The binder covers a mixed surface on a Knr4/Smi1-like domain-containing protein from the PVC group, where a helical stretch rich in charged side chains lies beside an exposed, largely hydrophobic loop. All structures here are models, and every gain or loss in binding is a computed prediction that no measurement has checked.

Target sequence: MPDRYTEKKALLPSSYVEFMETFNGWEGDLGEVLGYIALWDRESIHERWIDYEMAQNLNDRWFSFGSNGGGEMLCFDLASGGDRIFWIPFVGMSGEEAILRSHTFKTIADRIGEIHGS

Starting 68-residue minibinder: MSEIEQKMYNGLTEVFPLEKEEREEKFKELVKKSSEEEKKAIYELLEEIKKKQPAKFLDEHIKIVEEN

Predicted complex (target, then binder):
Amino acid sequence: MPDRYTEKKALLPSSYVEFMETFNGWEGDLGEVLGYIALWDRESIHERWIDYEMAQNLNDRWFSFGSNGGGEMLCFDLASGGDRIFWIPFVGMSGEEAILRSHTFKTIADRIGEIHGS
Amino acid sequence: MSEIEQKMYNGLTEVFPLEKEEREEKFKELVKKSSEEEKKAIYELLEEIKKKQPAKFLDEHIKIVEEN
Repeated sequence: MPDRYTEKKALLPSSYVEFMETFNGWEGDLGEVLGYIALWDRESIHERWIDYEMAQNLNDRWFSFGSNGGGEMLCFDLASGGDRIFWIPFVGMSGEEAILRSHTFKTIADRIGEIHGS
Repeated sequence: MSEIEQKMYNGLTEVFPLEKEEREEKFKELVKKSSEEEKKAIYELLEEIKKKQPAKFLDEHIKIVEEN
């Protein structure tokens, strides 16, 4: 049976799919602007999708793929597409609470590439 | 939100992102070290959250507060 990542892969941003082919999870501090992030591996993405009952609470629109370490998850909006990042809180988890961030996944992926000797 | 409620909300924001087994362990630790007033705040926060985010794990956490 397909995990959450595999199920949605065709709708995910190419920058994220390319990243997952290289790292399948990553965490670290990306500096003052991007902060701390944890990007979940495929197993963790699926386990949290089930554990938090995200199908019920976020419906099929949102794809959660990480944490900012400060109480919000990082999400893509699959309805609009693209690699814009939204924060949705873990406490009171709802798409109505989504907050658009100024940076995209490509920005995060580029910074991680710099750290690992692009 | 009161000072106590804000403190306990912040505690929840540290616990909820954890994987299931660690989340339960850390939540039990949070409850164990909480005063009766703080436990009441946790309970009330969880009931308010449940209105927006109905989930089995919230029921489990409410049960932990009730049992301790």

On the target, the helical stretch presents E47, R48, D51 and Y52, followed by E53, Q56 and N57, and the loop runs from F90 to S94. Each design changes the binder and is compared with the best so far, the parent.

We begin with Y9V/L18E/I49N. The binder's Y9 and I49 both rest against target V91, while the backbone of L18 hydrogen-bonds to target Y52. This design is predicted to bind far more weakly, and it finds no reliable position on the target. Shrinking one neighbour of V91 and making another polar probably spoils its hydrophobic cover, though the new charge at 18 could also contribute.

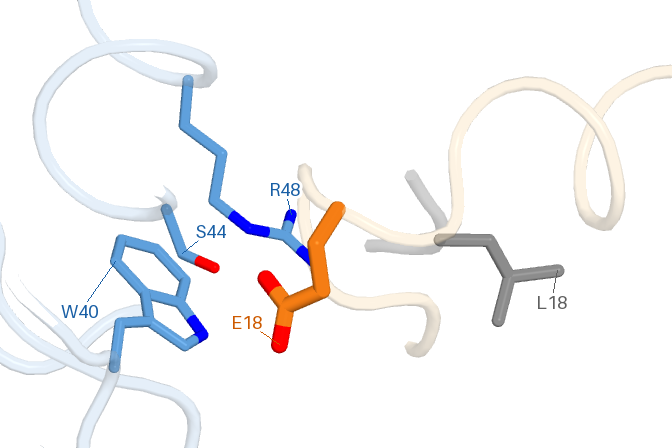
L18E, laid onto the parent's pose near target W40, S44 and R48, with the old side chain gray, the new one orange and target residues blue. Only one of the repeated predictions is pictured each time, with dashes for its possible hydrogen bonds; the text counts only contacts that most of the models share.

Next comes P17Q/F57M. Binder P17 lies against target F90 and accepts a backbone hydrogen bond from target R48, and binder F57 contacts target Y52. The modelled interaction gets much weaker, with no dependable pose to inspect. Both changes replace a rigid ring with a flexible chain next to a target aromatic, and either could loosen the fit.

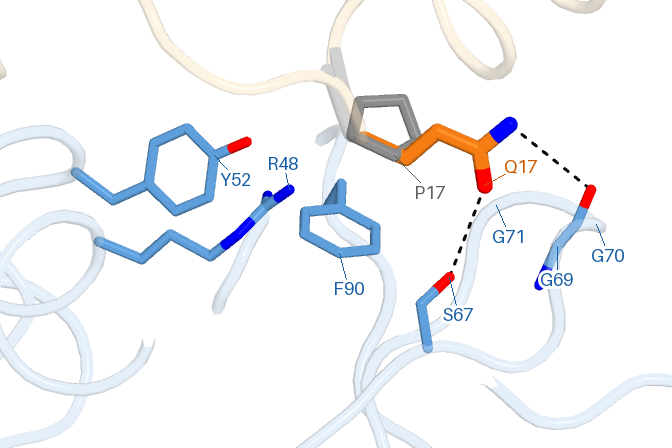
P17Q among target R48, Y52, G69, G70, G71 and F90.

K52L/A55K alters binder K52, which has no consistent partner at this stage, and A55, which grazes target E53 and N57. The design is predicted to bind worse. L52 only brushes target N57 and M93, and K55 finds no lasting contact. Binder P54 gains contacts with target E53, Q56 and N57, but the backbone hydrogen bonds from binder P54 to target Q56 and from binder K56 to target E53 disappear, suggesting that the loop sits less well.

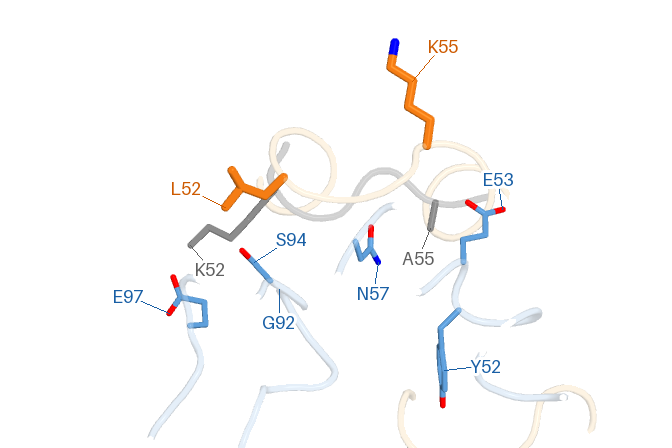
K52L/A55K with target Y52, E53, N57 and E97 nearby.

E19L replaces a binder glutamate that sits close to the like charge of target E47. The result is predicted to bind far more tightly and becomes the parent. L19 settles against target E47, R48, D51 and Y52, and binder Q53 gains a hydrogen bond to the backbone of target F90. The original backbone bonds from binder residues 16 to 18 to target R48 and Y52 are lost. Leucine probably both removes a repulsion and covers the tyrosine ring and the aliphatic stems of the charged residues, so a charged surface can still offer a hydrophobic seat.

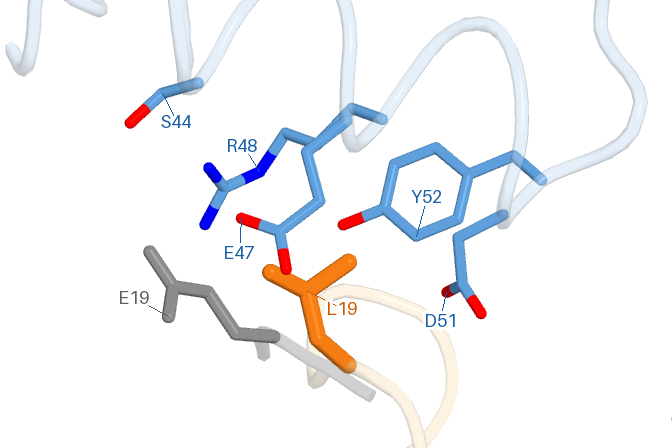
E19L beside target E47, R48, D51 and Y52.

In T13N/A55S, the binder gives up a threonine that leans on target V91 and an alanine in light contact with target E53 and Q56. Predicted binding is much worse. N13 contacts target G71 instead of V91, and S55 stays at the fringe. L19 loses target Y52, Q53 loses its bond to target F90, and the original backbone bonds of binder residues 16 to 18 return, as though the binder had slipped toward its starting arrangement.

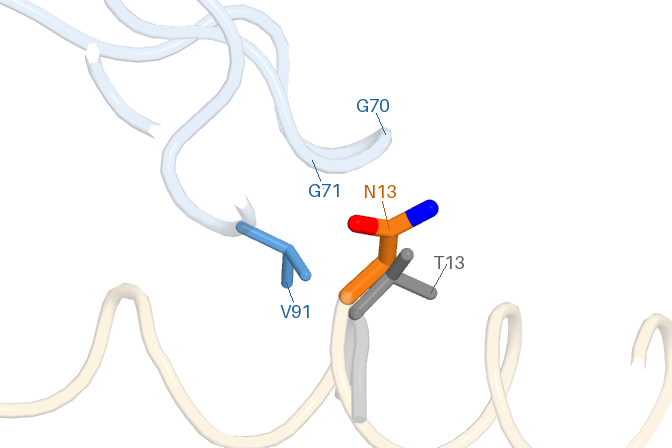
T13N near target G70, G71 and V91.

F16H/L19A/P54R changes the binder's F16, which lies over target F90 and V91, the newly seated L19, and P54, whose backbone bonds to target Q56. The modelled interaction becomes far weaker. H16 keeps both hydrophobic partners and hydrogen-bonds to target Y52, and R54 forms a salt bridge with target E53 and hydrogen bonds to Q56 and N57. However, A19 hardly reaches target R48, and a salt bridge that the parent makes between binder K52 and target E97 is gone. The added polar contacts apparently cannot repay such losses, although no single change can be blamed.

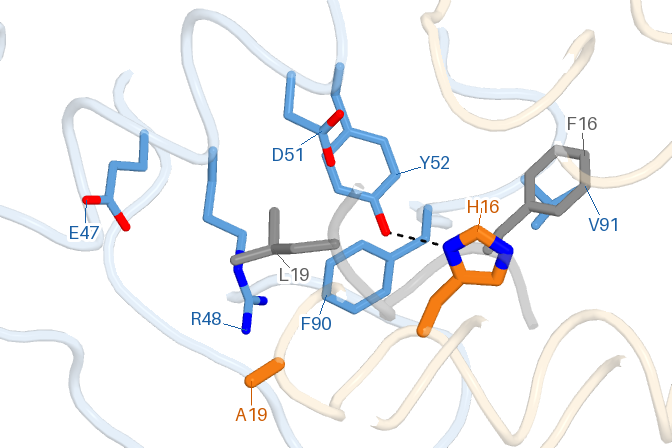
F16H/L19A facing target E47, R48, D51, Y52, F90 and V91.

F16W/P17V/P54M revisits binder F16 and P54 and adds P17, which touches target F90 and, in this parent, bonds through its backbone to target Y52. This design is predicted to bind much more weakly. W16 keeps target V91 but loses F90, V17 bonds to target R48 instead of Y52, and M54 lies along target E53 and Q56. Binder L19 lets go of target D51 and Y52, and the bridge to target E97 breaks. A bulkier ring and the removal of both prolines may reshape the loops enough to unseat the leucine.

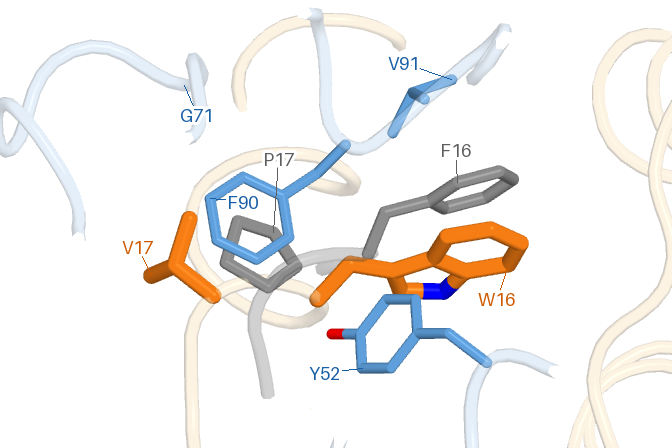
P17V and F16W beside target Y52, G71, F90 and V91.

A55S is then tried alone, at the binder alanine that skims target E53 and Q56. One added hydroxyl is enough to make predicted binding far worse. S55 only grazes target E53 and N57, but binder Q53 loses its bonds to the backbone of target F90 and G92, and L19 loses target Y52. I would infer that this loop is sensitive to small shifts, though the serine's own contacts do not show why.

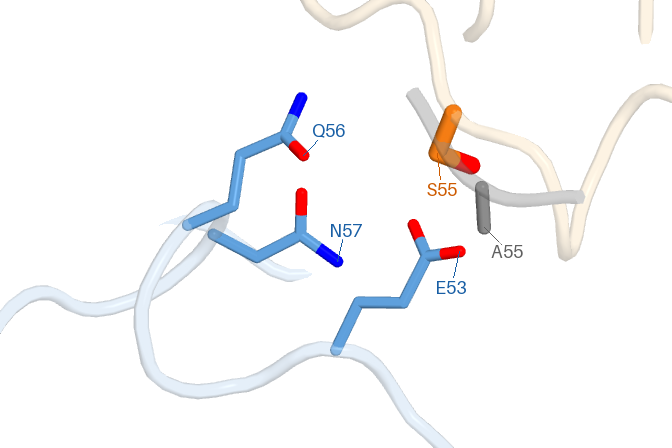
A55S next to target E53, Q56 and N57.

T13N also gets a design to itself, replacing the binder threonine that contacts target V91. The modelled interaction gets much weaker. N13 again turns to target G71, while binder L19 loses target D51 and Y52 and P17 regains its bond to target R48. In this parent, trading threonine's methyl group for an amide seems to disturb the seating well beyond position 13.

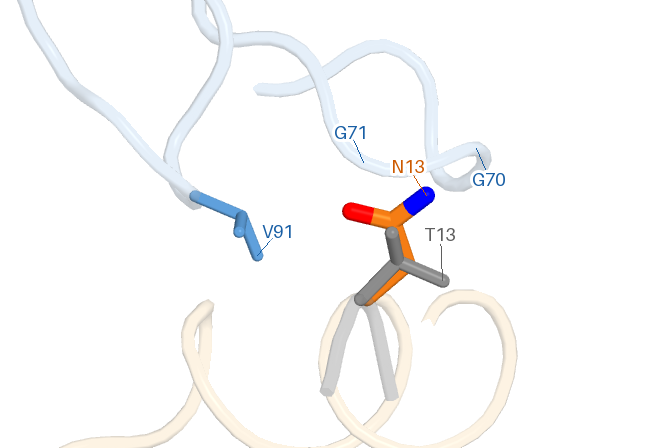
T13N with target G70, G71 and V91.

Y9F/K20R/P54N removes the hydroxyl from binder Y9, a neighbour of target V91, swaps the K20 that forms a salt bridge with target E47, and replaces the P54 bonded to target Q56. The design is predicted to bind far worse, and its placement is too uncertain to read contacts from. The first two changes look conservative, while the third frees a loop that proline restrains, but their effects cannot be separated.

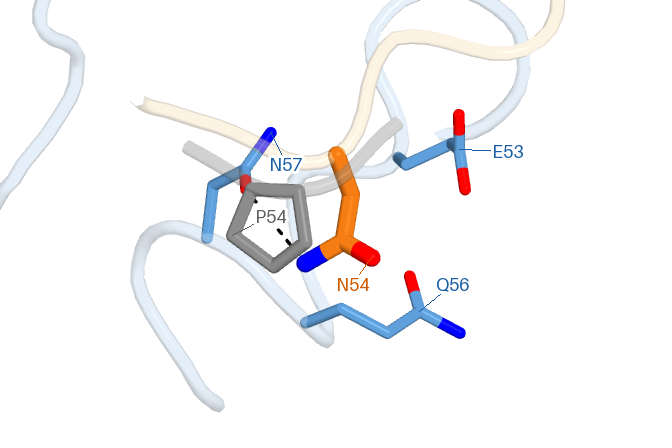
P54N near target E53, Q56 and N57.

T13N/H61F pairs the change at the threonine touching target V91 with one at binder H61, which makes no regular contact with the target. This combination is predicted to bind more tightly, and both changes are carried forward. N13 now lightly touches target G70, G71 and V91, F61 stays off the interface, and L19 keeps its seat. Since T13N alone was predicted to bind much worse, H61F evidently alters the outcome, perhaps by firming up the binder's own packing. The contacts do not explain this, and H61F is never tested alone.

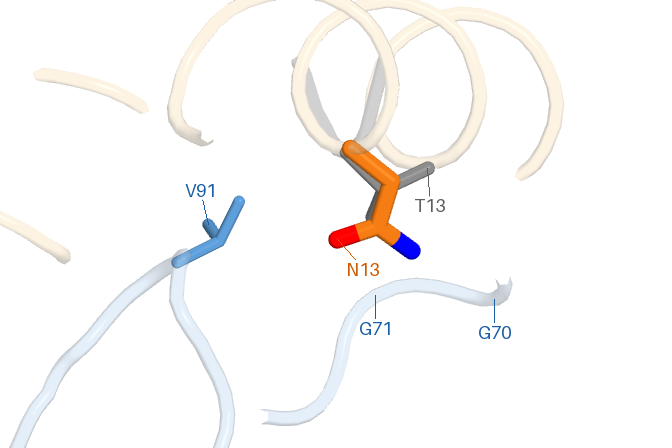
T13N alongside target G70, G71 and V91.

K56H changes a binder lysine whose backbone hydrogen-bonds to target E53. Predicted binding is essentially unchanged, so the parent stays. H56 preserves that bond, rests against E53 and adds a side-chain hydrogen bond to it. The backbone interaction may be what matters here, and an extra bond to an exposed glutamate may gain little because it competes with water.

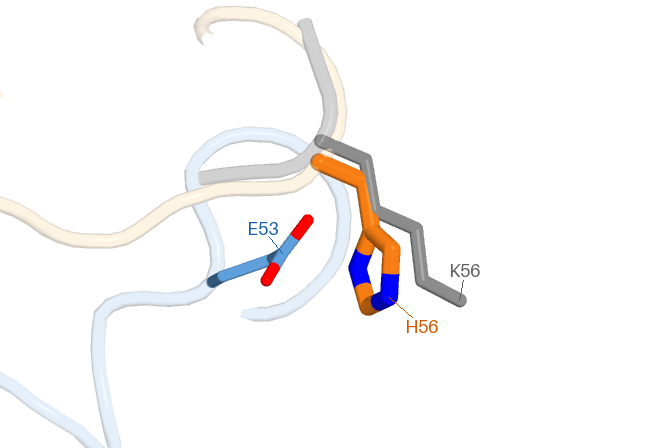
K56H beside target E53.

With L19D/R23L, the binder loses the leucine seated on target E47, R48, D51 and Y52, and the arginine that forms a salt bridge with target D51. The modelled interaction weakens sharply, leaving no trustworthy pose. The chemistry suggests two penalties, since aspartate brings negative charge back toward the target's acids just as a compensating positive charge is removed.

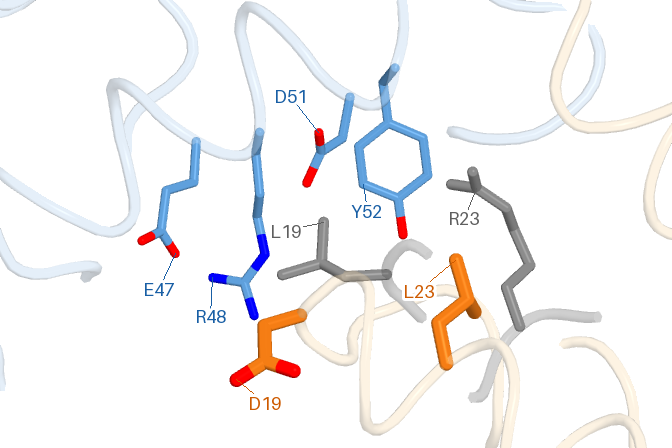
L19D/R23L opposite target E47, R48, D51 and Y52.

L12V/R23K/A55F involves binder L12, at the edge of target V91, the R23 paired with target D51, and A55, just within reach of target E53 and Q56. It is predicted to bind much more weakly, and the model cannot place it with confidence. Phenylalanine may crowd the loop, lysine may not reproduce arginine's reach, and valine suits a helix less well than leucine. Any of these could contribute.

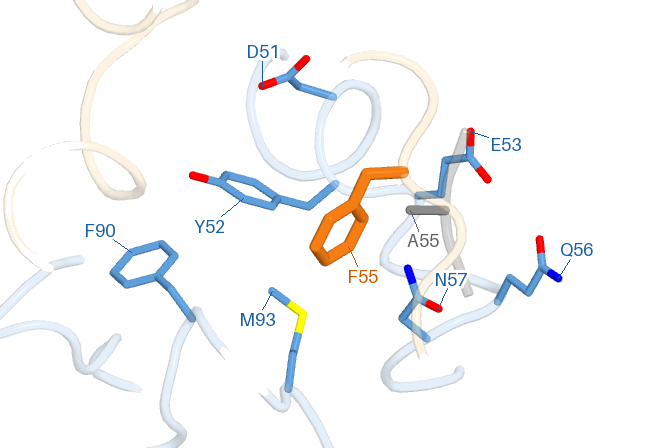
A55F among target Y52, E53, Q56, N57, F90 and M93.

F16L, on its own, replaces the binder ring that covers target F90 and V91. Predicted binding falls steeply, and no well-defined complex emerges. Leucine is hydrophobic too, so the size and flat shape of phenylalanine probably matter. The designs carrying histidine or tryptophan here fit that reading, although they contain other changes.

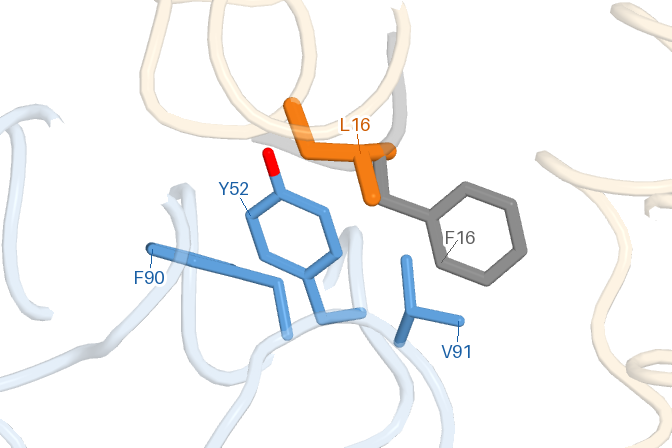
F16L near target Y52, F90 and V91.

K33N/L58V/D59I changes binder K33 in the second helix and L58 and D59 in the fourth, none of which holds a steady contact with the target. The design is predicted to bind better and is kept. The new residues also stay clear of the target, so contacts offer no explanation. An indirect effect on the helix following the binder's 53 to 56 loop is possible, but no one change can take the credit.

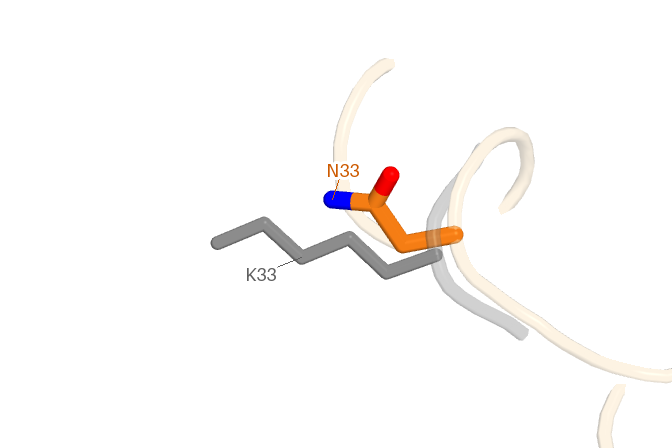
K33N, with no target residue close enough to be drawn.

That design, carrying T13N/E19L/K33N/L58V/D59I/H61F, is the best of the run. It has a confidently modelled interface and is predicted to bind far more tightly than the start.

Final sequence: MSEIEQKMYNGLNEVFPLLKEEREEKFKELVKNSSEEEKKAIYELLEEIKKKQPAKFVIEFIKIVEEN

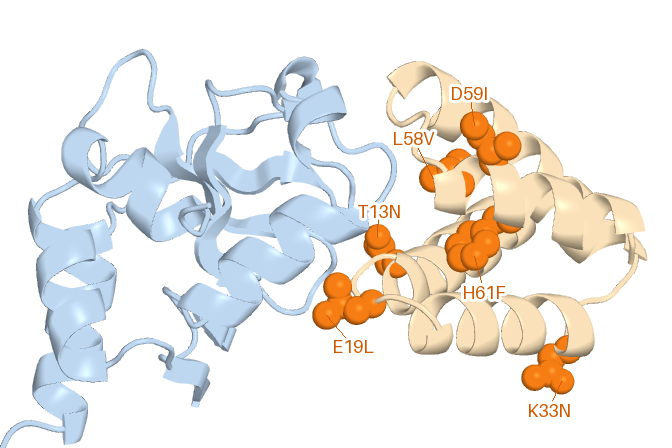
The final complex, with the target pale blue, the binder pale orange and side chains that differ from the start as orange spheres.

The predictions favor hydrophobic cover at two places on this target. The surface formed by its E47, R48, D51 and Y52 suits a leucine at binder position 19, flanked by positive residues, with K20 pairing with E47 and R23 with D51. Target F90 and V91 suit phenylalanine at binder position 16, supported by P17, Y9 and I49. Alongside, binder Q53 hydrogen-bonds to the backbone of target F90, G92 and M93, binder K52 pairs with target E97, and the backbones of binder P54 and K56 hold target Q56 and E53, with a small alanine between them.

The same predictions argue against an acid at binder position 19, leucine at 16 and serine at 55, and, less cleanly, against replacing the prolines at 17 and 54. Asparagine at 13 is favored only in company with F61. Extra polar contacts bring no predicted gain in themselves, whereas changes away from the interface can, so the best guide is whether a design keeps L19 seated and Q53 bonded to the target's backbone.